The site on this target, a DUF4440 domain-containing protein, posed a mixed chemical problem: a loop with exposed backbone and hydrophobic side chains lay beside a helix carrying both positive and negative charges. A binder had to cover the nonpolar surface while finding partners for the polar groups around it.

Target sequence: MSDALPTDQEILALLDRHLSSIWAGDLAAYSATTAPDVTFFEWYISTQRIDGLEFHLRETAANRRAAEDKRLAGRRYEVEHEVLAPKVQLYGEVAIVTYTLLMRYTTDEGVRHTEHNETRVFHREDGGWRLVHCHKSPMWPAPHHPLAGKAE

Starting minibinder, 85 residues: GVDHLINLLEYFSKNQPESVREIFKRLLKFVEDNPDDLTFEKFEAKLDSLKDEFPDFTLVISDLGDGHAKVEIKGDDGFSITFFI

In silico complex, binder last:
């Protein structure tokens, strides 16, 4: 009778619930999995760190309203995620999760995919693990151009 | 949409140095007053108008395509912020 260590599996399941709450606009689930003093670096928002649960709850609520508006207008809008090559690093009451996040957006115009890297840090609290930090890194070409020349 | 921009400007109006908070409050009011017809050109014109009122700051918007833009606000004292809309 031997099971896999449930903490790694628990953290990945938590991550999936947390991410899904964002796309679904589920404010209760988002709040339950996020610390009040959470911090974010999101390159597509600003060069500054954004502090606090309140801002991100408002962002999640705005996403929910935008999705509802599209639904009422009869427009197709679906968001799905896939966590690629995840790694969980456990240090006592702190879990660091790193992965590439693949997003799939389905609209009336077709399907679009995006990818970026994320680091999320979860802290164990009385009610369970909560996100305390997220750093997102964009996917773009390397800064070096070792192959000289041009395409014609 | 404008909801995300309103959220961001409201956050900045409370969470930036005092010297620049008024700029964000002015931008917030402008967006709240123009929720349905906010264009790059209208936002650019608003930034241009604010340059006269806030001469210690440089305010620049750049078109990134696909309906997105980059806004840069820099102060003579070394303050700098970039955000995206």

The binder's first helix lay against the target's I45, I50 and helical residues from F55 to R65, while its third strand paired with the target loop from Y44 to Q48. All structures and effects on binding described here were computed, and none has been tested by experiment. Each step mutated the parent, the best design up to that point.

Step 1 combined L8Y and Y11R, and the variant ranked far worse. In the parent, L8 had packed against the target's I45 and F55, while Y11 covered I50 and F55 and hydrogen-bonded to the backbone of D51. The variant could not be placed reliably. Crowding and added charge at a hydrophobic patch were both plausible causes.

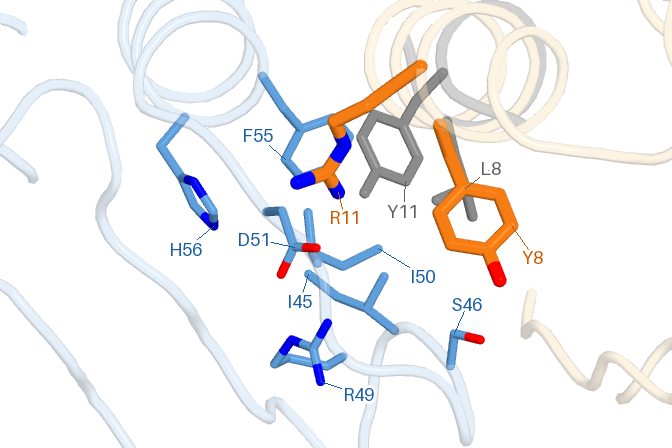
L8Y and Y11R overlaid on the parent's pose near target I45, I50, D51 and F55, with old side chains gray, new ones orange and target residues blue. Dashes in these pictures mark polar contacts in a single prediction; some don't hold up in repeat predictions, and the text doesn't count them.

With I81F and T82F in step 2, predicted affinity fell sharply. F81 still lay against the target's Q48, and F82 kept the backbone pairing with T47 but lost a hydrogen bond to S46. Binder F12 gained packing against S46 and Q48. Two bulky rings may have fitted this polar loop poorly, though the contacts hardly explained so large a fall.

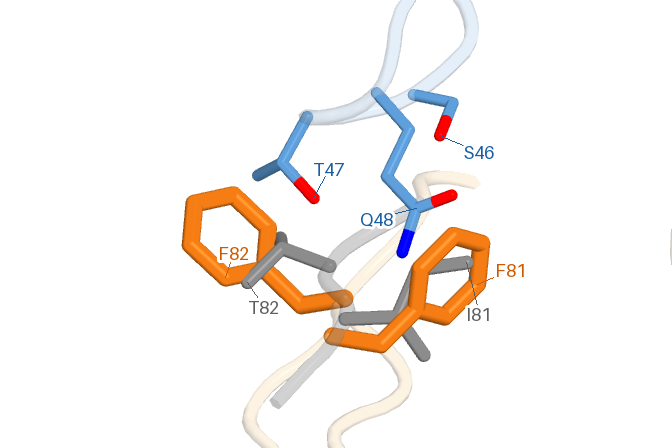
I81F and T82F beside target S46, T47 and Q48.

Step 3, N7D with Y11E, ranked far below the parent. N7 had hydrogen-bonded to the target's R58 and E59, and Y11 had covered I50 and F55. No dependable binding pose emerged. The new carboxylates might have been repelled by the target's E59 and D51, and removing the ring probably cost hydrophobic packing.

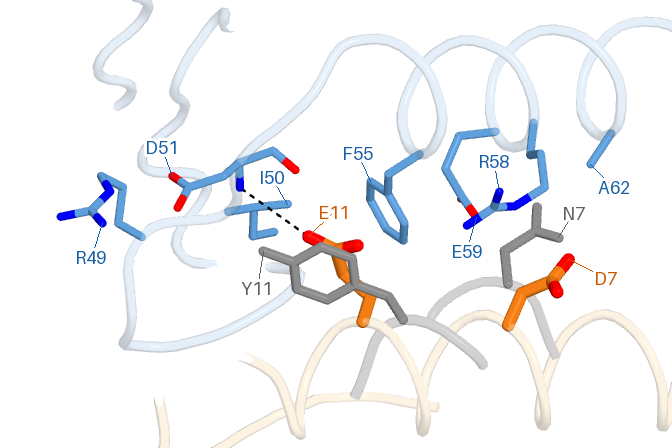
N7D and Y11E with target I50, D51, F55, R58 and E59.

L38F, in step 4, raised predicted affinity and became the parent. Neither leucine nor phenylalanine at this binder loop position made steady contact with the target, and binder N7 even lost a hydrogen bond to the target's R58. The interface did not explain the gain, which may have arisen within the binder's own fold.

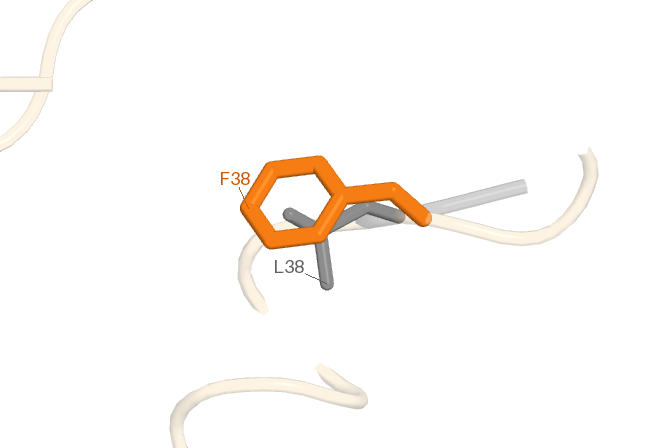
L38F, with no target residue near enough to be drawn.

Step 5 tried Y11H alone, and it ranked worse. Histidine still packed against the target's I50 and F55 but lacked the hydrogen bond to the backbone of D51, and neighboring contacts along the binder helix shifted. This suggested that tyrosine's value lay in pairing a broad ring with the reach to make that bond.

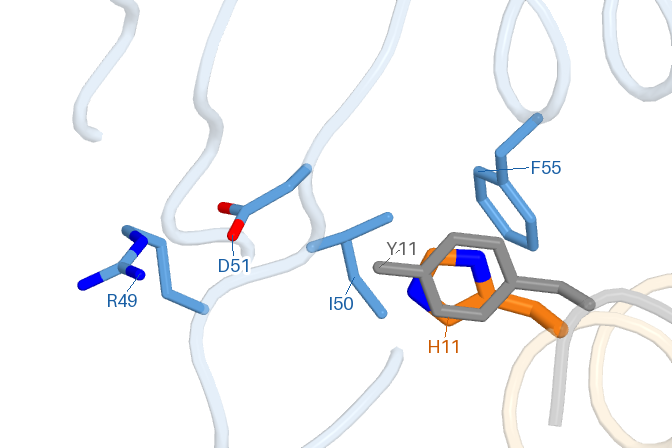
Y11H among target R49, I50, D51 and F55.

D3E and Q16N together left predicted affinity about level in step 6, so the parent stayed. E3 preserved the salt bridge to the target's R65 and added packing against A62, while N16 preserved the hydrogen bond to Q48. Binder N7 and L8 gave up contacts with the target's R58 backbone and I45, respectively. Both mutated positions seemed to tolerate a change of length that conserved their chemistry.

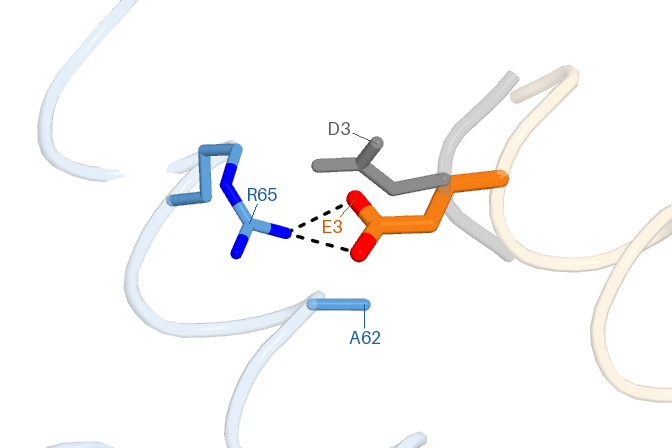
D3E near target A62 and R65.

Step 7 introduced H4F and N7K, and the ranking dropped steeply. H4 had hydrogen-bonded to the target's E59 and N63, and N7 to E59 and the backbone of R58. The variant had no trustworthy pose. Phenylalanine could not supply histidine's hydrogen bonds, and lysine may have been too long or too positive beside R58.

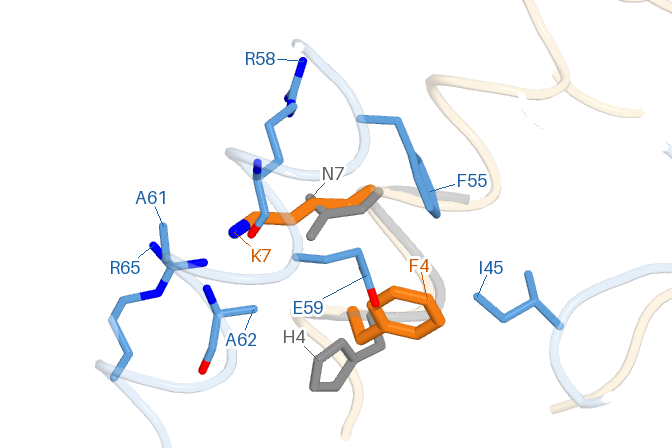
H4F and N7K overlaid on the parent's pose near target F55, R58, E59 and A62.

For I81D with T82F in step 8, predicted affinity was much lower. D81 formed hydrogen bonds to the target's S46, T47 and Q48, while F82 retained only its backbone pairing and packing with T47. The new bonds may not have repaid the cost of stripping water from a carboxylate. T82F, shared with step 2, was also a suspect, but was never tried alone.

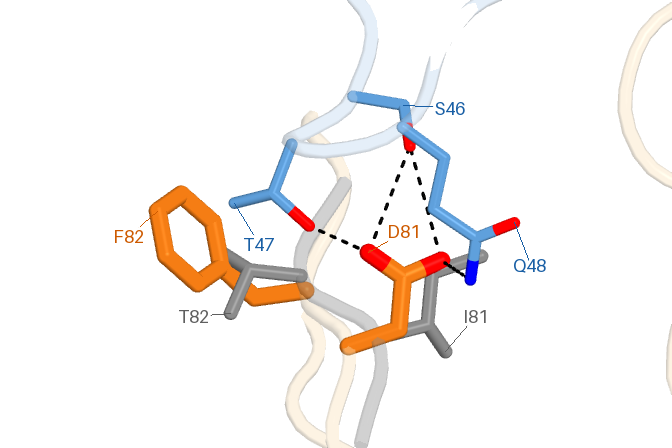
I81D and T82F against target S46, T47 and Q48.

Step 9 paired L8V with F79Y and ranked about even with the parent, which was retained. The smaller V8 kept the target's F55 but no longer reached I45, where binder H4 now packed. Binder N7 and F12 gained contact with the target's F55 and I50, respectively, perhaps compensating. Position 79 only grazed the target's Q48 with either ring.

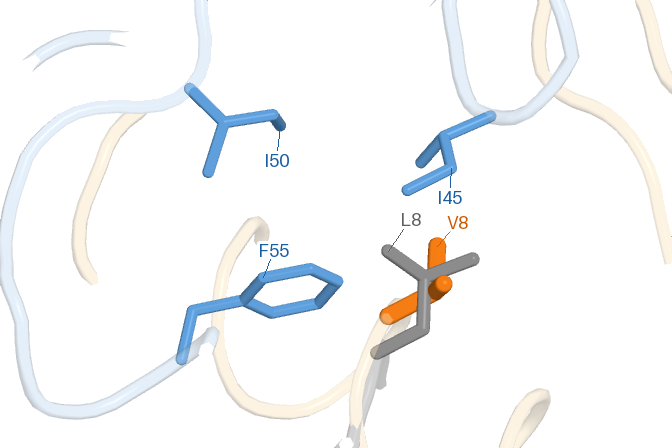
L8V facing target I45, I50 and F55.

Y11R and T82K, in step 10, lowered predicted affinity greatly. R11 kept the hydrogen bond to the target's D51 backbone and lay against that residue, but left I50 and F55. K82 reproduced threonine's contacts. Lost aromatic packing was the likelier cause, although lysine could not be cleared.

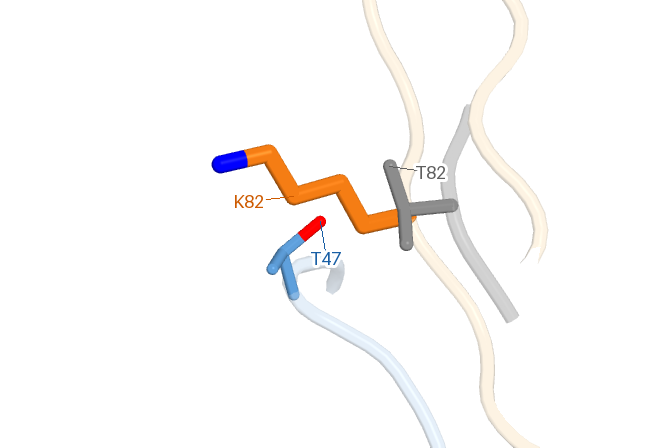
T82K next to target T47.

Step 11 isolated Q16N, and the ranking hardly moved. The shorter amide still hydrogen-bonded to the target's Q48. Binder N7 switched its hydrogen bond from the backbone of the target's R58 to that of F55, and binder L8 lost touch with I45, with no evident net cost. The mutation was not kept.

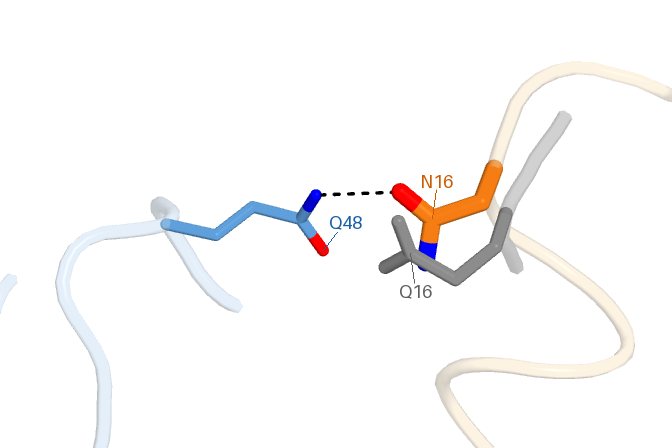
Q16N beside target Q48.

T82S in step 12 left predicted affinity essentially unchanged and was also set aside. Serine maintained the hydrogen bonds to the target's S46 and T47 and the packing against T47. Those bonds used the binder's backbone, so threonine's methyl group appeared dispensable.

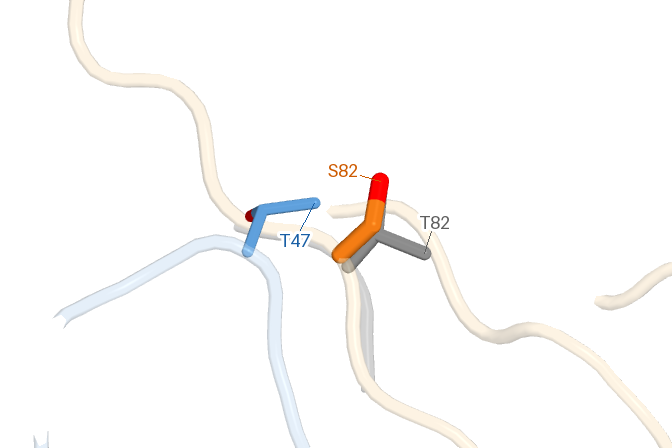
T82S alongside target T47.

Step 13 brought E10D and I81L, which ranked better and were carried forward. D10 kept the salt bridge to the target's R58, and L81 kept the packing against Q48. Binder N7 regained its hydrogen bond to R58, traded that residue's backbone for F55's and packed against F55. Binder K14 no longer sat near the like-charged R58, while L8 lost the target's I45. Better electrostatics around R58 may have helped, but neither mutation could be credited alone.

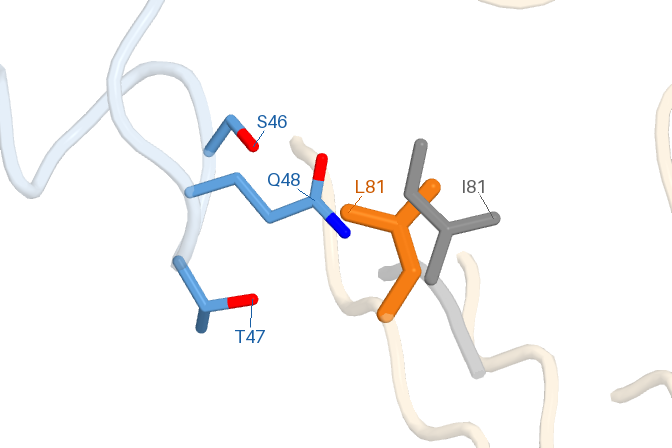
I81L near target S46, T47 and Q48.

F84Y made no appreciable difference to predicted affinity in step 14 and was not adopted. Like phenylalanine, tyrosine packed against the target's Y44 and I45 and paired with the I45 backbone. Its hydroxyl apparently found no useful partner.

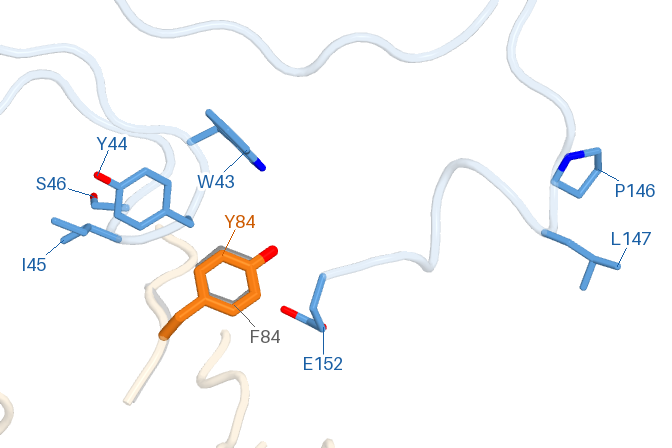
F84Y with target W43, Y44, I45 and S46.

With F12N and F84W in step 15, predicted affinity rose, and the variant became the parent. W84 kept the contacts with the target's Y44 and I45 and extended across S46 and T47. F12 had only brushed the target's S46 and Q48, and N12 made no lasting contact. The larger ring offered the more visible explanation, though it was not tested separately.

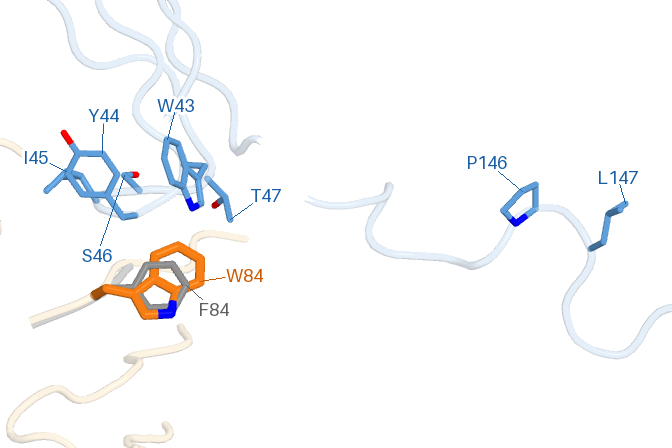
F84W with target W43, Y44, I45, S46 and T47.

Step 16 combined N7H and F79M and ranked below the parent. H7 kept the packing against the target's F55 and R58 and the hydrogen bond to E59, but lost the bonds to R58 and the F55 backbone. M79 lost a marginal contact with the target's Q48. Asparagine's compact amide probably suited this polar network better, though F79M may have contributed.

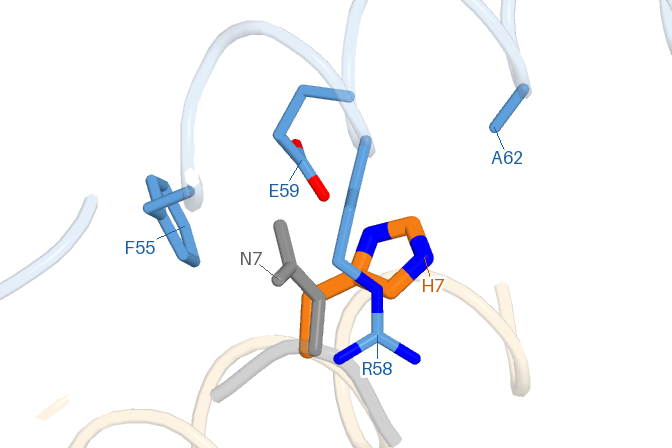
N7H among target F55, R58, E59 and A62.

The best design came from step 15 and carried E10D, F12N, L38F, I81L and F84W. It ranked far better than the start, and its interface was predicted with confidence.

Final sequence: GVDHLINLLDYNSKNQPESVREIFKRLLKFVEDNPDDFTFEKFEAKLDSLKDEFPDFTLVISDLGDGHAKVEIKGDDGFSLTFWI

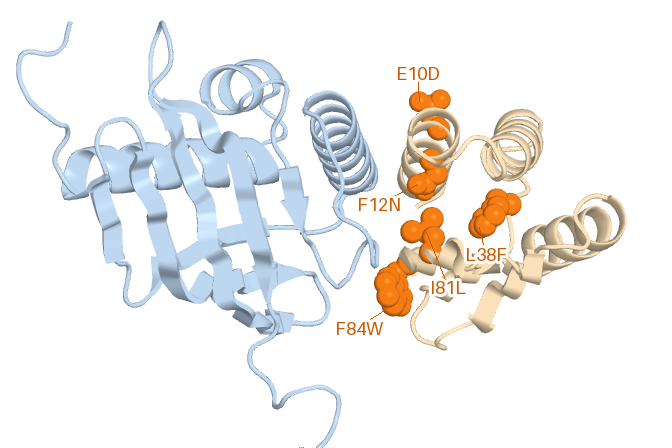
The final complex, with the target pale blue, the binder pale orange and side chains that differ from the start as orange spheres.

On the binder's helix, the predictions favored tyrosine at 11, covering the target's I50 and F55 and bonding to the D51 backbone, with an aliphatic residue at 8 against F55. Around these, they favored histidine at 4 toward the target's E59, asparagine at 7 between R58 and E59, and acids at 3 and 10 for R65 and R58. Either amide at binder position 16 served the target's Q48.

On the strand, they favored backbone pairing with the target's I45 and T47, leucine at 81 against Q48, threonine or serine at 82, the untested F83 against S46, and a large aromatic at 84, with tryptophan in the best design. Phenylalanine at binder position 38 helped from outside the interface. The predictions argued against histidine at 11 and, on the evidence of paired mutations only, against charge at 11, replacing N7 or H4, tyrosine at 8, phenylalanine or aspartate at 81, and bulky side chains at 82.